Designing a minibinder against an RNA polymerase sigma factor domain

Our target was a Streptomyces protein, the RNA polymerase sigma factor 70 region 4 type 2 domain-containing protein.

Its sequence: MPGHLSHARLAPPRPTPPWSRSVTHTVHSPHPYADPAYRSLARLLALAVAEELESMPAAQRQVLVLRYYADLPIREIALVLHVPEGTIKSRLHTAQAAMRARLRQVKVI

The starting minibinder: PSKERLKELKEEFEKKVDEGNIDEIYEVMGKIFQEYYEYMKENPDDEEILEEILEGLQKLKDKFPEYFFAFTLLFFLEFEEEEEEEEEEEEEEE

This is the structural model for those sequences.
């Protein structure tokens, strides 16, 4: 396999605080949202994750659970499910892409 | 990045989990992920720090498993570089 070129190109961006994205439009509006319904970006993001997990195919959900809830490396997921590693990698990539798309909808417009 | 800083964040995280403030849990977890990824760039062989971090996160998993899963996935997607795929998708149209 070729070397990991995308590794060097994609330095992970630092997390952007949610308030900095929403404030860039109206800096002179001093009152942030005081409404309790708007105070928990963390709860909103967690709800979005749960909704996407419920909507995705079971095979994709399963690999996300094993990888991120059970903390299994890909080769062990493949052994547990009796599926080749390449299939696990592909399934995980598809599930991650779907989750990223869902989370972008929540964080950005 | 330092191992001591990660251990301090782990202890703070455990306190926030005990207090049950989801927003503070989220914030501290984000700091843990940021420091962990920076630390591992310089110390890729240190499996003990990963185990230490996972022990800290276990408290969240036990008490709020749905938030554990959601935030873990969230932060891995944010901080984890995409692993190189073994499949080559070179399609050339000539």
């Amino acid at each position: 396999m070729p070397g990991h070129l995308s590794h060097a190109r994609l330095a992970p961006p630092r997390p952007t605080p949610p308030w900095s994205r929403s404030v860039t439009h109206t800096v002179h509006s001093p009152h942030p949202y005081a409404d309790p319904a708007y105070r928990s970006l963390a709860r909103l993001l967690a709800l979005a994750v749960a909704e996407e997990l419920e909507s995705m195919p079971a095979a994709q959900r399963q690999v996300l659970v094993l990888r991120y809830y059970a903390d299994l490396p890909i080769r062990e997921i493949a052994l547990v499910l009796h599926v080749p590693e390449g299939t696990i990698k592909s399934r995980l990539h598809t599930a991650q892409a779907a989750m990223r798309a869902r989370l972008r909808q929540v964080k950005v417009i | 990045p330092s191992k001591e800083r990660l251990k301090e964040l782990k202890e703070e995280f455990e306190k926030k989990v005990d207090e049950g403030n989801i927003d503070e849990i989220y914030e501290v977890m984000g700091k843990i992920f940021q420091e962990y990824y920076e630390y591992m760039k310089e110390n890729p062989d240190d499996e003990e720090i990963l185990e230490e971090i996972l022990e800290g996160l276990q408290k969240l998993k036990d008490k709020f498993p749905e938030y554990f899963f959601a935030f873990t996935l969230l932060f891995f997607l944010e901080f984890e570089e995409e692993e190189e795929e073994e499949e080559e998708e070179e399609e050339e149209e000539e």

Every structure, and every verdict on whether binding rose, fell or held steady, was computed rather than measured.

We began with A70L, which made the predicted interaction much weaker relative to the running best, here the starting design. The binder's Ala70, in helix 4, had nestled against the target's Ala46 and Val49, and with leucine no reliable complex emerged. Presumably the larger side chain had no room.

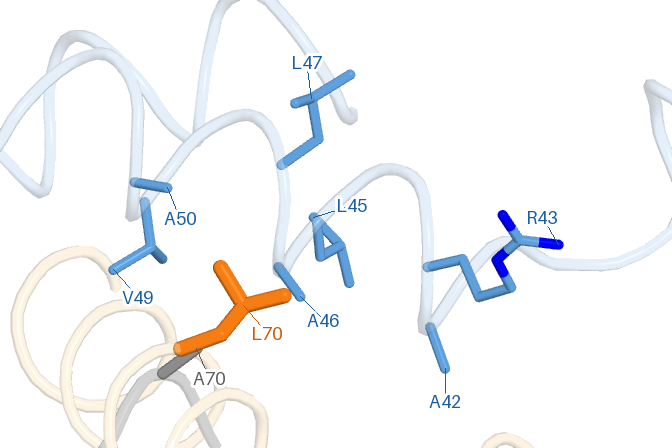
A70L overlaid on the earlier pose, with the old side chain gray, the new one orange, and target residues, including Ala46 and Val49, blue. Dashes in these pictures mark polar contacts in a single prediction; the discussion ignores those that don't recur across predictions.

Once E24R/E78G was introduced, the design became a far weaker binder in the prediction, with no dependable placement. The binder's Glu24 had lacked a steady partner, but its Glu78 had formed a salt bridge with the target's Lys107. Glycine would remove that charge and might loosen helix 4, though either replacement could have contributed.

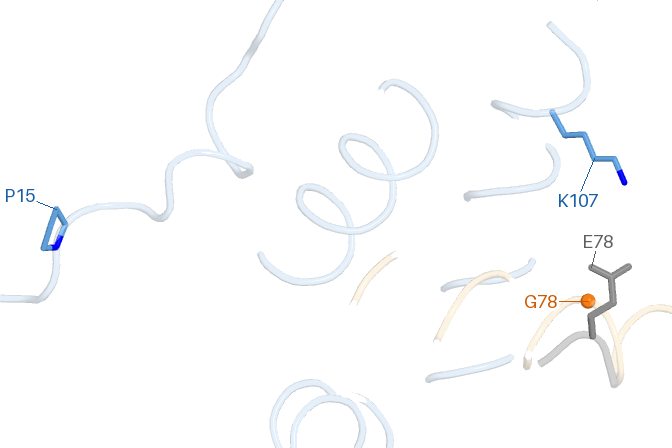
E78G with the target's Pro15 and Lys107.

The A70L/F76E variant was expected to bind much less tightly than the running best, and its position was uncertain. The binder's Phe76 had leaned on the target's Tyr68, but A70L alone had already been damaging, so we learned little about the glutamate.

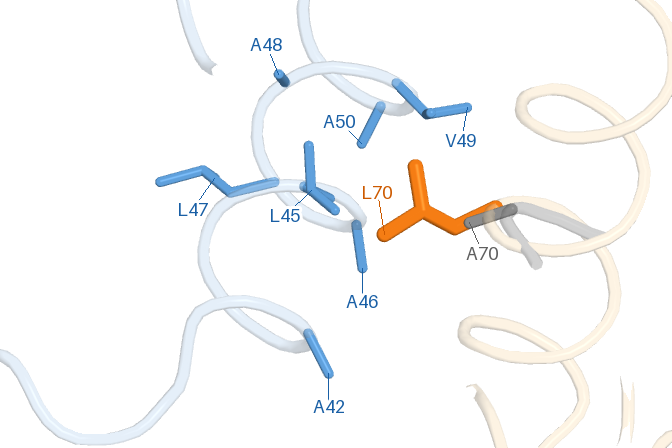
A70L from this pair, overlaid on the earlier pose near the target's Ala46 and Val49.

For I22V, the computed binding outlook was negative. Ile22, in the binder's helix 2, had rested against the target's Arg43, and the valine design found no convincing fit. Being one carbon shorter, valine may have fallen short of the arginine's nonpolar stem.

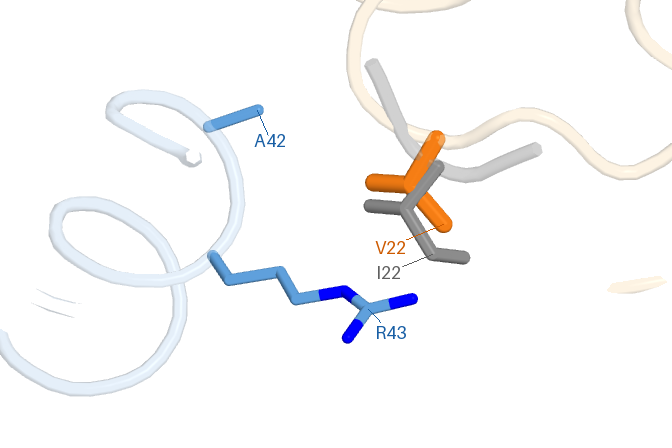
I22V with the target's Ala42 and Arg43.

Per the model, D23A/E86K greatly impaired recognition, leaving the complex unresolved. The binder's Asp23 had hydrogen-bonded to Ser40 in a target loop, while its Glu86 had no regular contact. Alanine's side chain cannot make that bond, which seemed the likelier cause, although the pair was never separated.

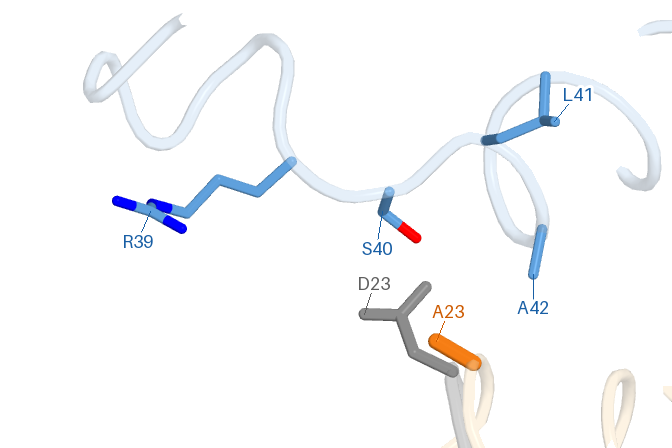
D23A overlaid on the earlier pose near the target's Arg39 and Ser40.

Relative to the running best, L54H left the predicted interaction about as strong. Leu54, in the binder's helix 3, had no steady partner, and histidine only grazed the target's Asp71. The pose shifted, bringing the binder's Leu74 against the target's Val49, but the replacement was not kept.

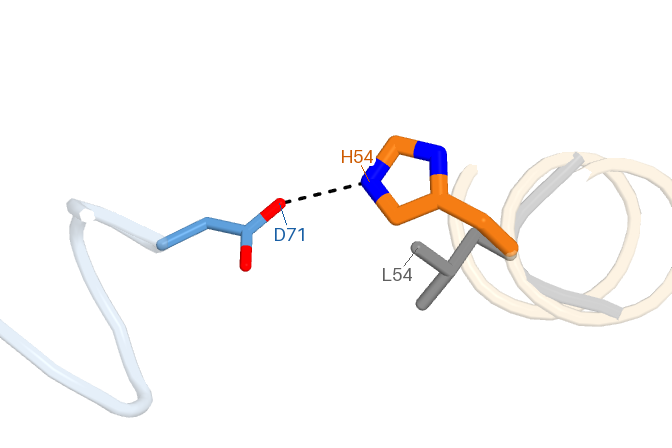
L54H near the target's Asp71, with the old binder overlaid on the new pose.

Once F71D was introduced, modelled binding became far weaker. The binder's Phe71 had covered the target's Ala42, and with aspartate the design could not be placed reliably. Burying a charge against that nonpolar surface was probably costly.

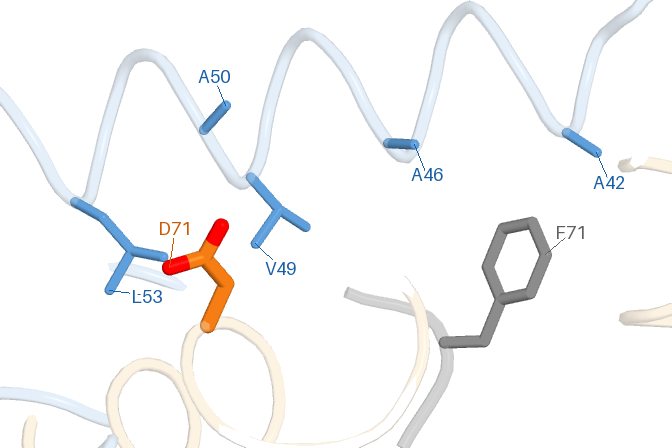
F71D overlaid on the earlier pose near the target's Ala42 and Ala46.

The Y67G/E85Q variant was predicted to bind much less tightly, in no clear orientation. The binder's Tyr67 had lain across the target's Arg43 and Ala46, whereas its Glu85 only brushed the target's His93. Trading a broad ring for flexible glycine plausibly mattered more, but neither replacement was tested alone.

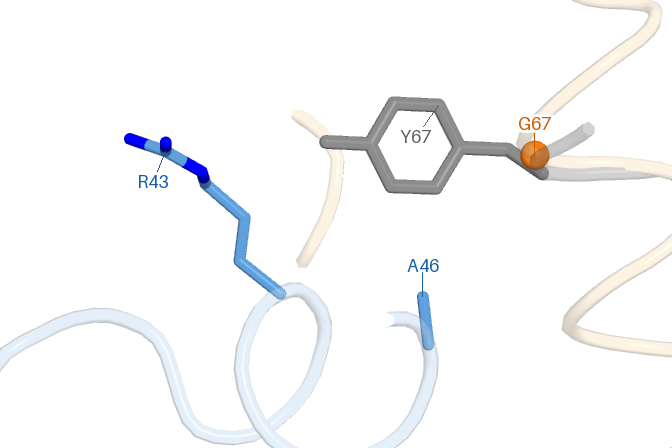
Y67G overlaid on the earlier pose near the target's Arg43 and Ala46.

For L73I/F76E, the predicted outlook was positive, and this design became the running best. The binder's Leu73 had touched the target's Leu64, Tyr68 and Met99. In a shifted pose, Ile73 retained only Tyr68, and Glu76 lay against that ring as phenylalanine had. Perhaps the new shapes seated helix 4 more comfortably, but the contacts did not explain the gain or single out either replacement.

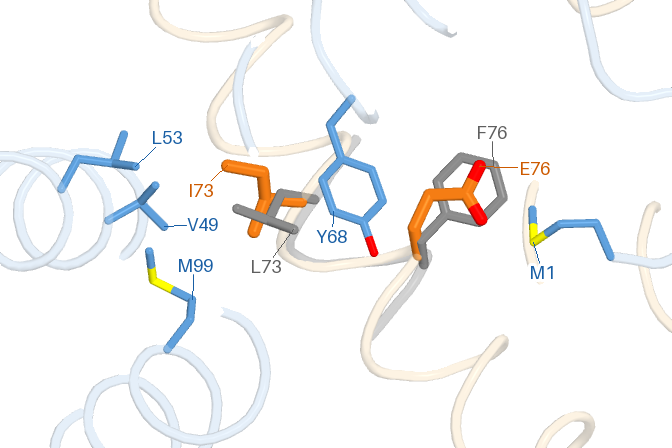
L73I/F76E near the target's Leu53, Tyr68 and Met99, with the old binder overlaid on the new pose.

Per the model, adding L74A/E80Q severely impaired recognition. The binder's Leu74 had spanned the target's Leu45 and Leu103, while alanine reached only Leu45. The binder's Glu80 had made a salt bridge to the target's Arg67 and hydrogen bonds to Tyr68 and Gln96; glutamine bonded to Arg100 instead. Packing on the target's Arg43 and Tyr69 also thinned, though the binder's Phe71 gained contact with Leu45. Lost bulk and lost charge may both have mattered.

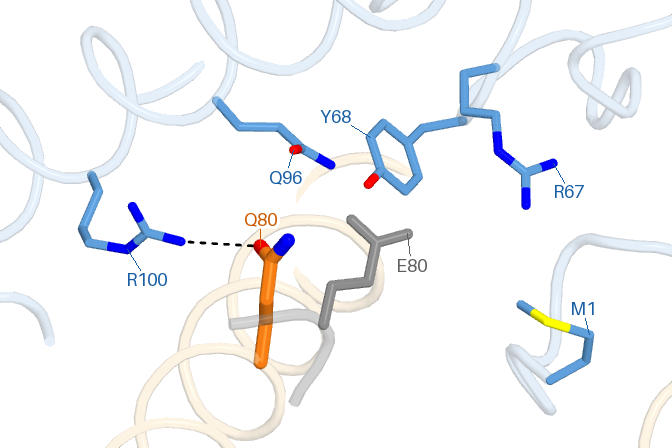
E80Q with the target's Arg67, Tyr68, Gln96 and Arg100.

Relative to the running best, L54A/L77A made the computed interaction far weaker, with no trustworthy arrangement. The binder's Leu54 had by now met the target's Leu10, and its Leu77 had sat among the target's Gln96, Met99 and Arg100. Alanines probably left gaps at one or both sites.

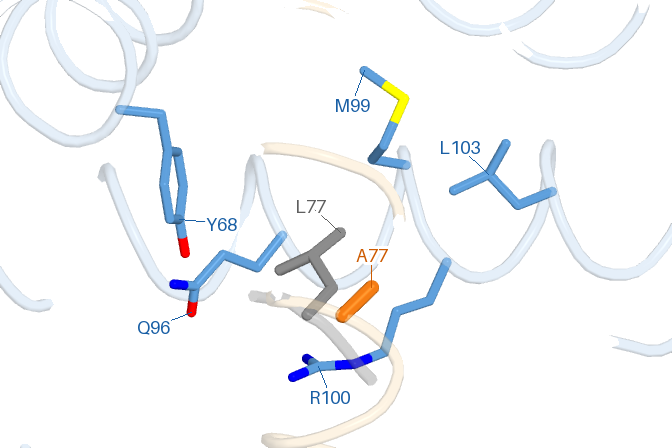
L77A overlaid on the earlier pose near the target's Gln96, Met99 and Arg100.

Once K61F was introduced, predicted binding fell sharply and the placement became doubtful. Lys61, in the binder's helix 3, had both rested on the target's Tyr69 and hydrogen-bonded to its backbone. A phenyl ring cannot donate that bond, which suggested that lysine's polar tip mattered.

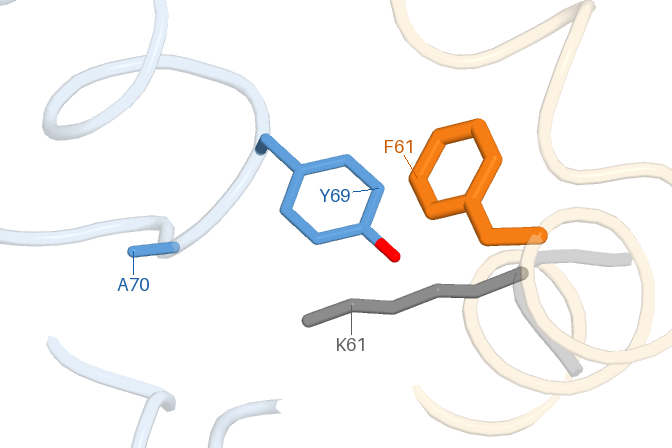
K61F overlaid on the earlier pose near the target's Tyr69 and Ala70.

Taken alone, L54S was expected to bind less tightly than the running best. The binder shifted, and serine met the target's Arg21 where leucine had met Leu10. Helix 2 gained contacts with the target's Thr16, Pro18 and Trp19, but the binder's Lys61 lost its backbone bond, and some packing on the target's Leu64 and Tyr68 disappeared. Those losses apparently outweighed the gains.

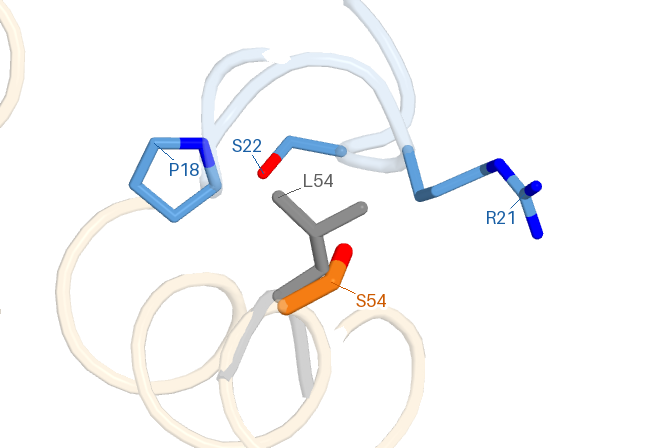
L54S near the target's Pro18 and Arg21, with the old binder overlaid on the new pose.

For E47R/L77K, the modelled outlook was strongly negative, and no credible complex formed. The binder's Glu47 had no lasting contact, so suspicion fell on its Leu77, although that remained unproven. Lysine there would put a positive charge beside the target's Arg100, where leucine had offered nonpolar packing.

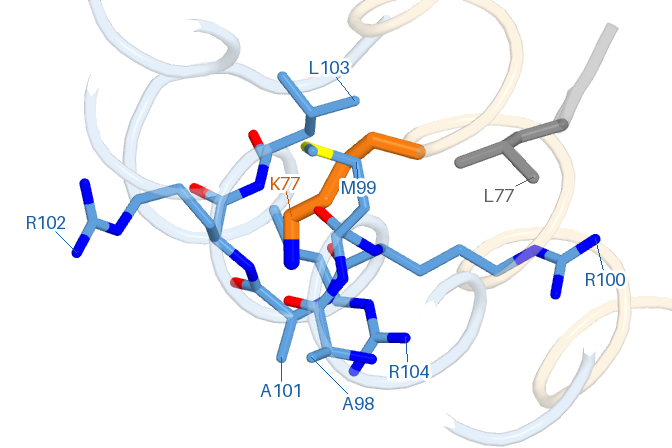
L77K overlaid on the earlier pose near the target's Met99, Arg100 and Leu103.

Per the model, Y26M/A70W badly impaired recognition and left the orientation uncertain. The binder's Tyr26 had covered the target's Ala42 and Leu45. Losing that ring may have hurt, and tryptophan probably crowded the target's Ala46 and Val49, as leucine seemed to.

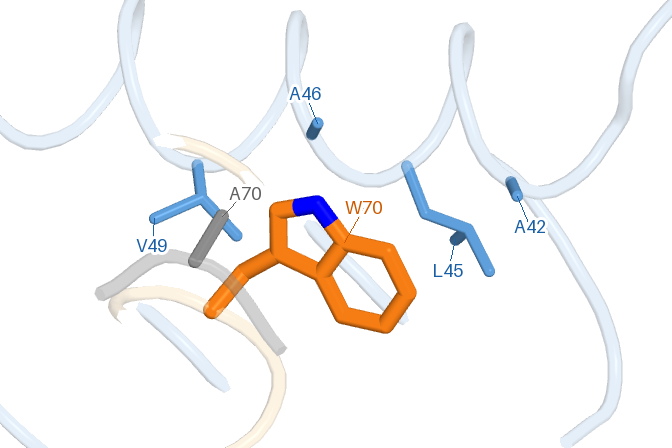
A70W overlaid on the earlier pose near the target's Ala46 and Val49.

Relative to the running best, F69L made the predicted interaction stronger, and it was carried forward with L73I/F76E. The binder's Phe69 had contacted the target's Trp19, Leu53, Leu64, Val65, Tyr68 and Tyr69. Leucine kept all but Leu64 and Val65, while the binder's Tyr67 let go of the target's Arg43. Lost contacts hardly explained a gain, but a smaller, still hydrophobic side chain may have fitted with less strain.

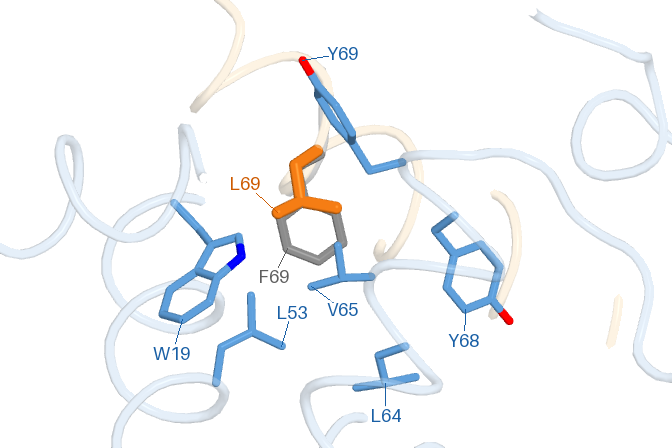
F69L with the target's Trp19, Leu53, Leu64, Val65, Tyr68 and Tyr69.

Once M29A was introduced, the design became a much weaker binder in the prediction. Neither side chain at this helix 2 position steadily touched the target. Yet the pose moved, the binder's Tyr37 lost the target's His4 and Leu5, and its Leu69 lost the target's Leu53. Methionine may have supported the interface from within the binder.

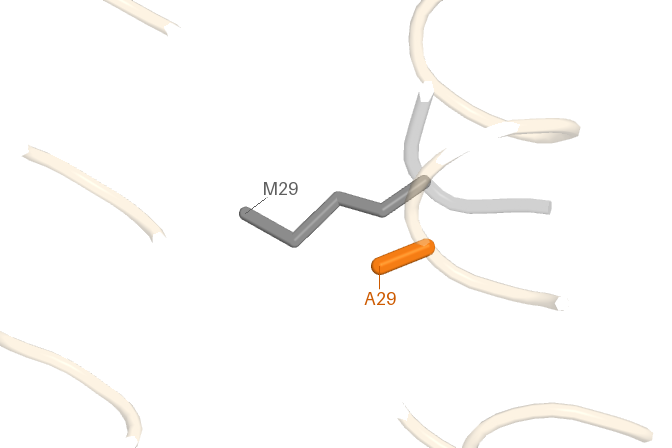
M29A, with no target residue close enough to draw.

The A70L/L74A variant was predicted to bind far less tightly than the running best, with no well-defined complex. It probably combined crowding at the target's Ala46 and Val49 with poorer coverage of its Leu45 and Leu103. Shrinking a neighbor did not rescue leucine at binder position 70.

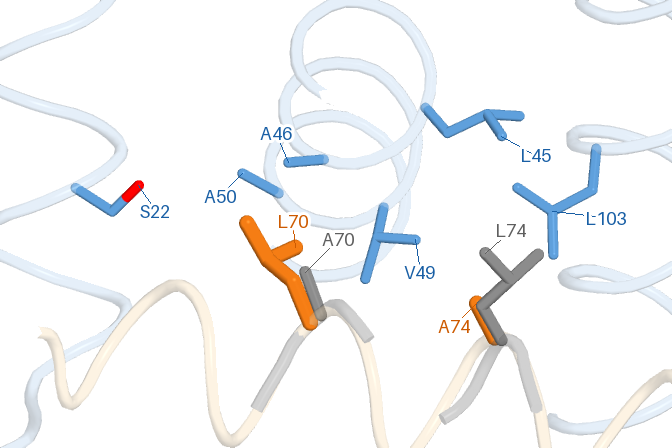
A70L/L74A overlaid on the earlier pose near the target's Leu45, Ala46, Val49 and Leu103.

For Q34H, the computed outlook was neutral, and the running best stood. Neither residue at this helix 2 position held a steady target contact. The binder's Pro65 slipped off the target's Pro18 at no evident cost.

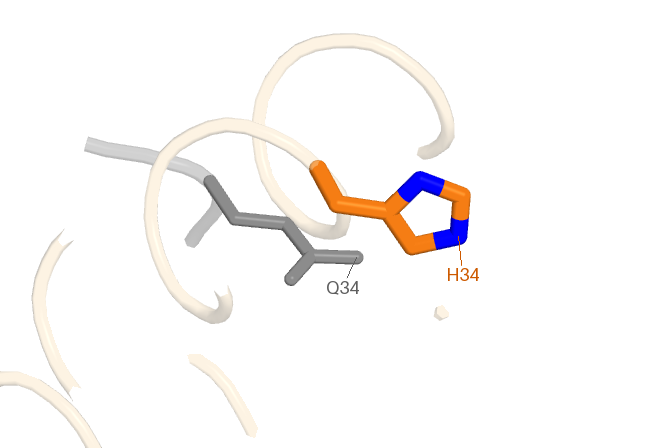
Q34H, with no target residue close enough to draw.

The best design overall therefore carried F69L/L73I/F76E, and it was predicted to bind far better than the start, with a confidently modelled interface.

Its sequence: PSKERLKELKEEFEKKVDEGNIDEIYEVMGKIFQEYYEYMKENPDDEEILEEILEGLQKLKDKFPEYFLAFTILFELEFEEEEEEEEEEEEEEE

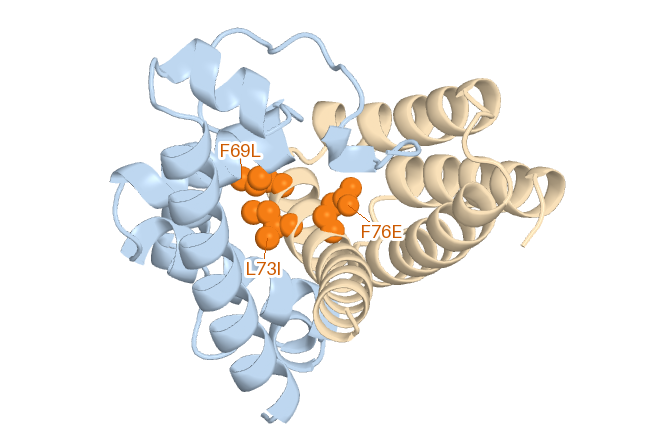
The final complex, with the target pale blue, the binder pale orange and the F69L/L73I/F76E side chains as orange spheres.

So what did this target want? The predictions favored a hydrophobic face on the binder's helix 4, with carefully sized side chains: small Ala70 against the target's Ala46 and Val49, aliphatic Leu69 and Ile73 against its Leu53 and Tyr68, and Leu74 and Leu77 reaching its Leu103 and Met99, respectively. Ile73 was favored as a pair with Glu76. The binder's Ile22 and aromatic Tyr26, Tyr67 and Phe71 covered the target helix from Ala42 to Ala46.

Around that face, the predictions favored keeping the binder's Lys61 for the target's Tyr69 backbone and, on evidence from paired replacements, acidic Asp23, Glu78 and Glu80 for the target's Ser40, Lys107 and Arg67, respectively. In the binder, they argued against bulk at position 70, charge at 71 and probably 77, serine at 54, and trimming Ile22, Met29 or probably Leu74.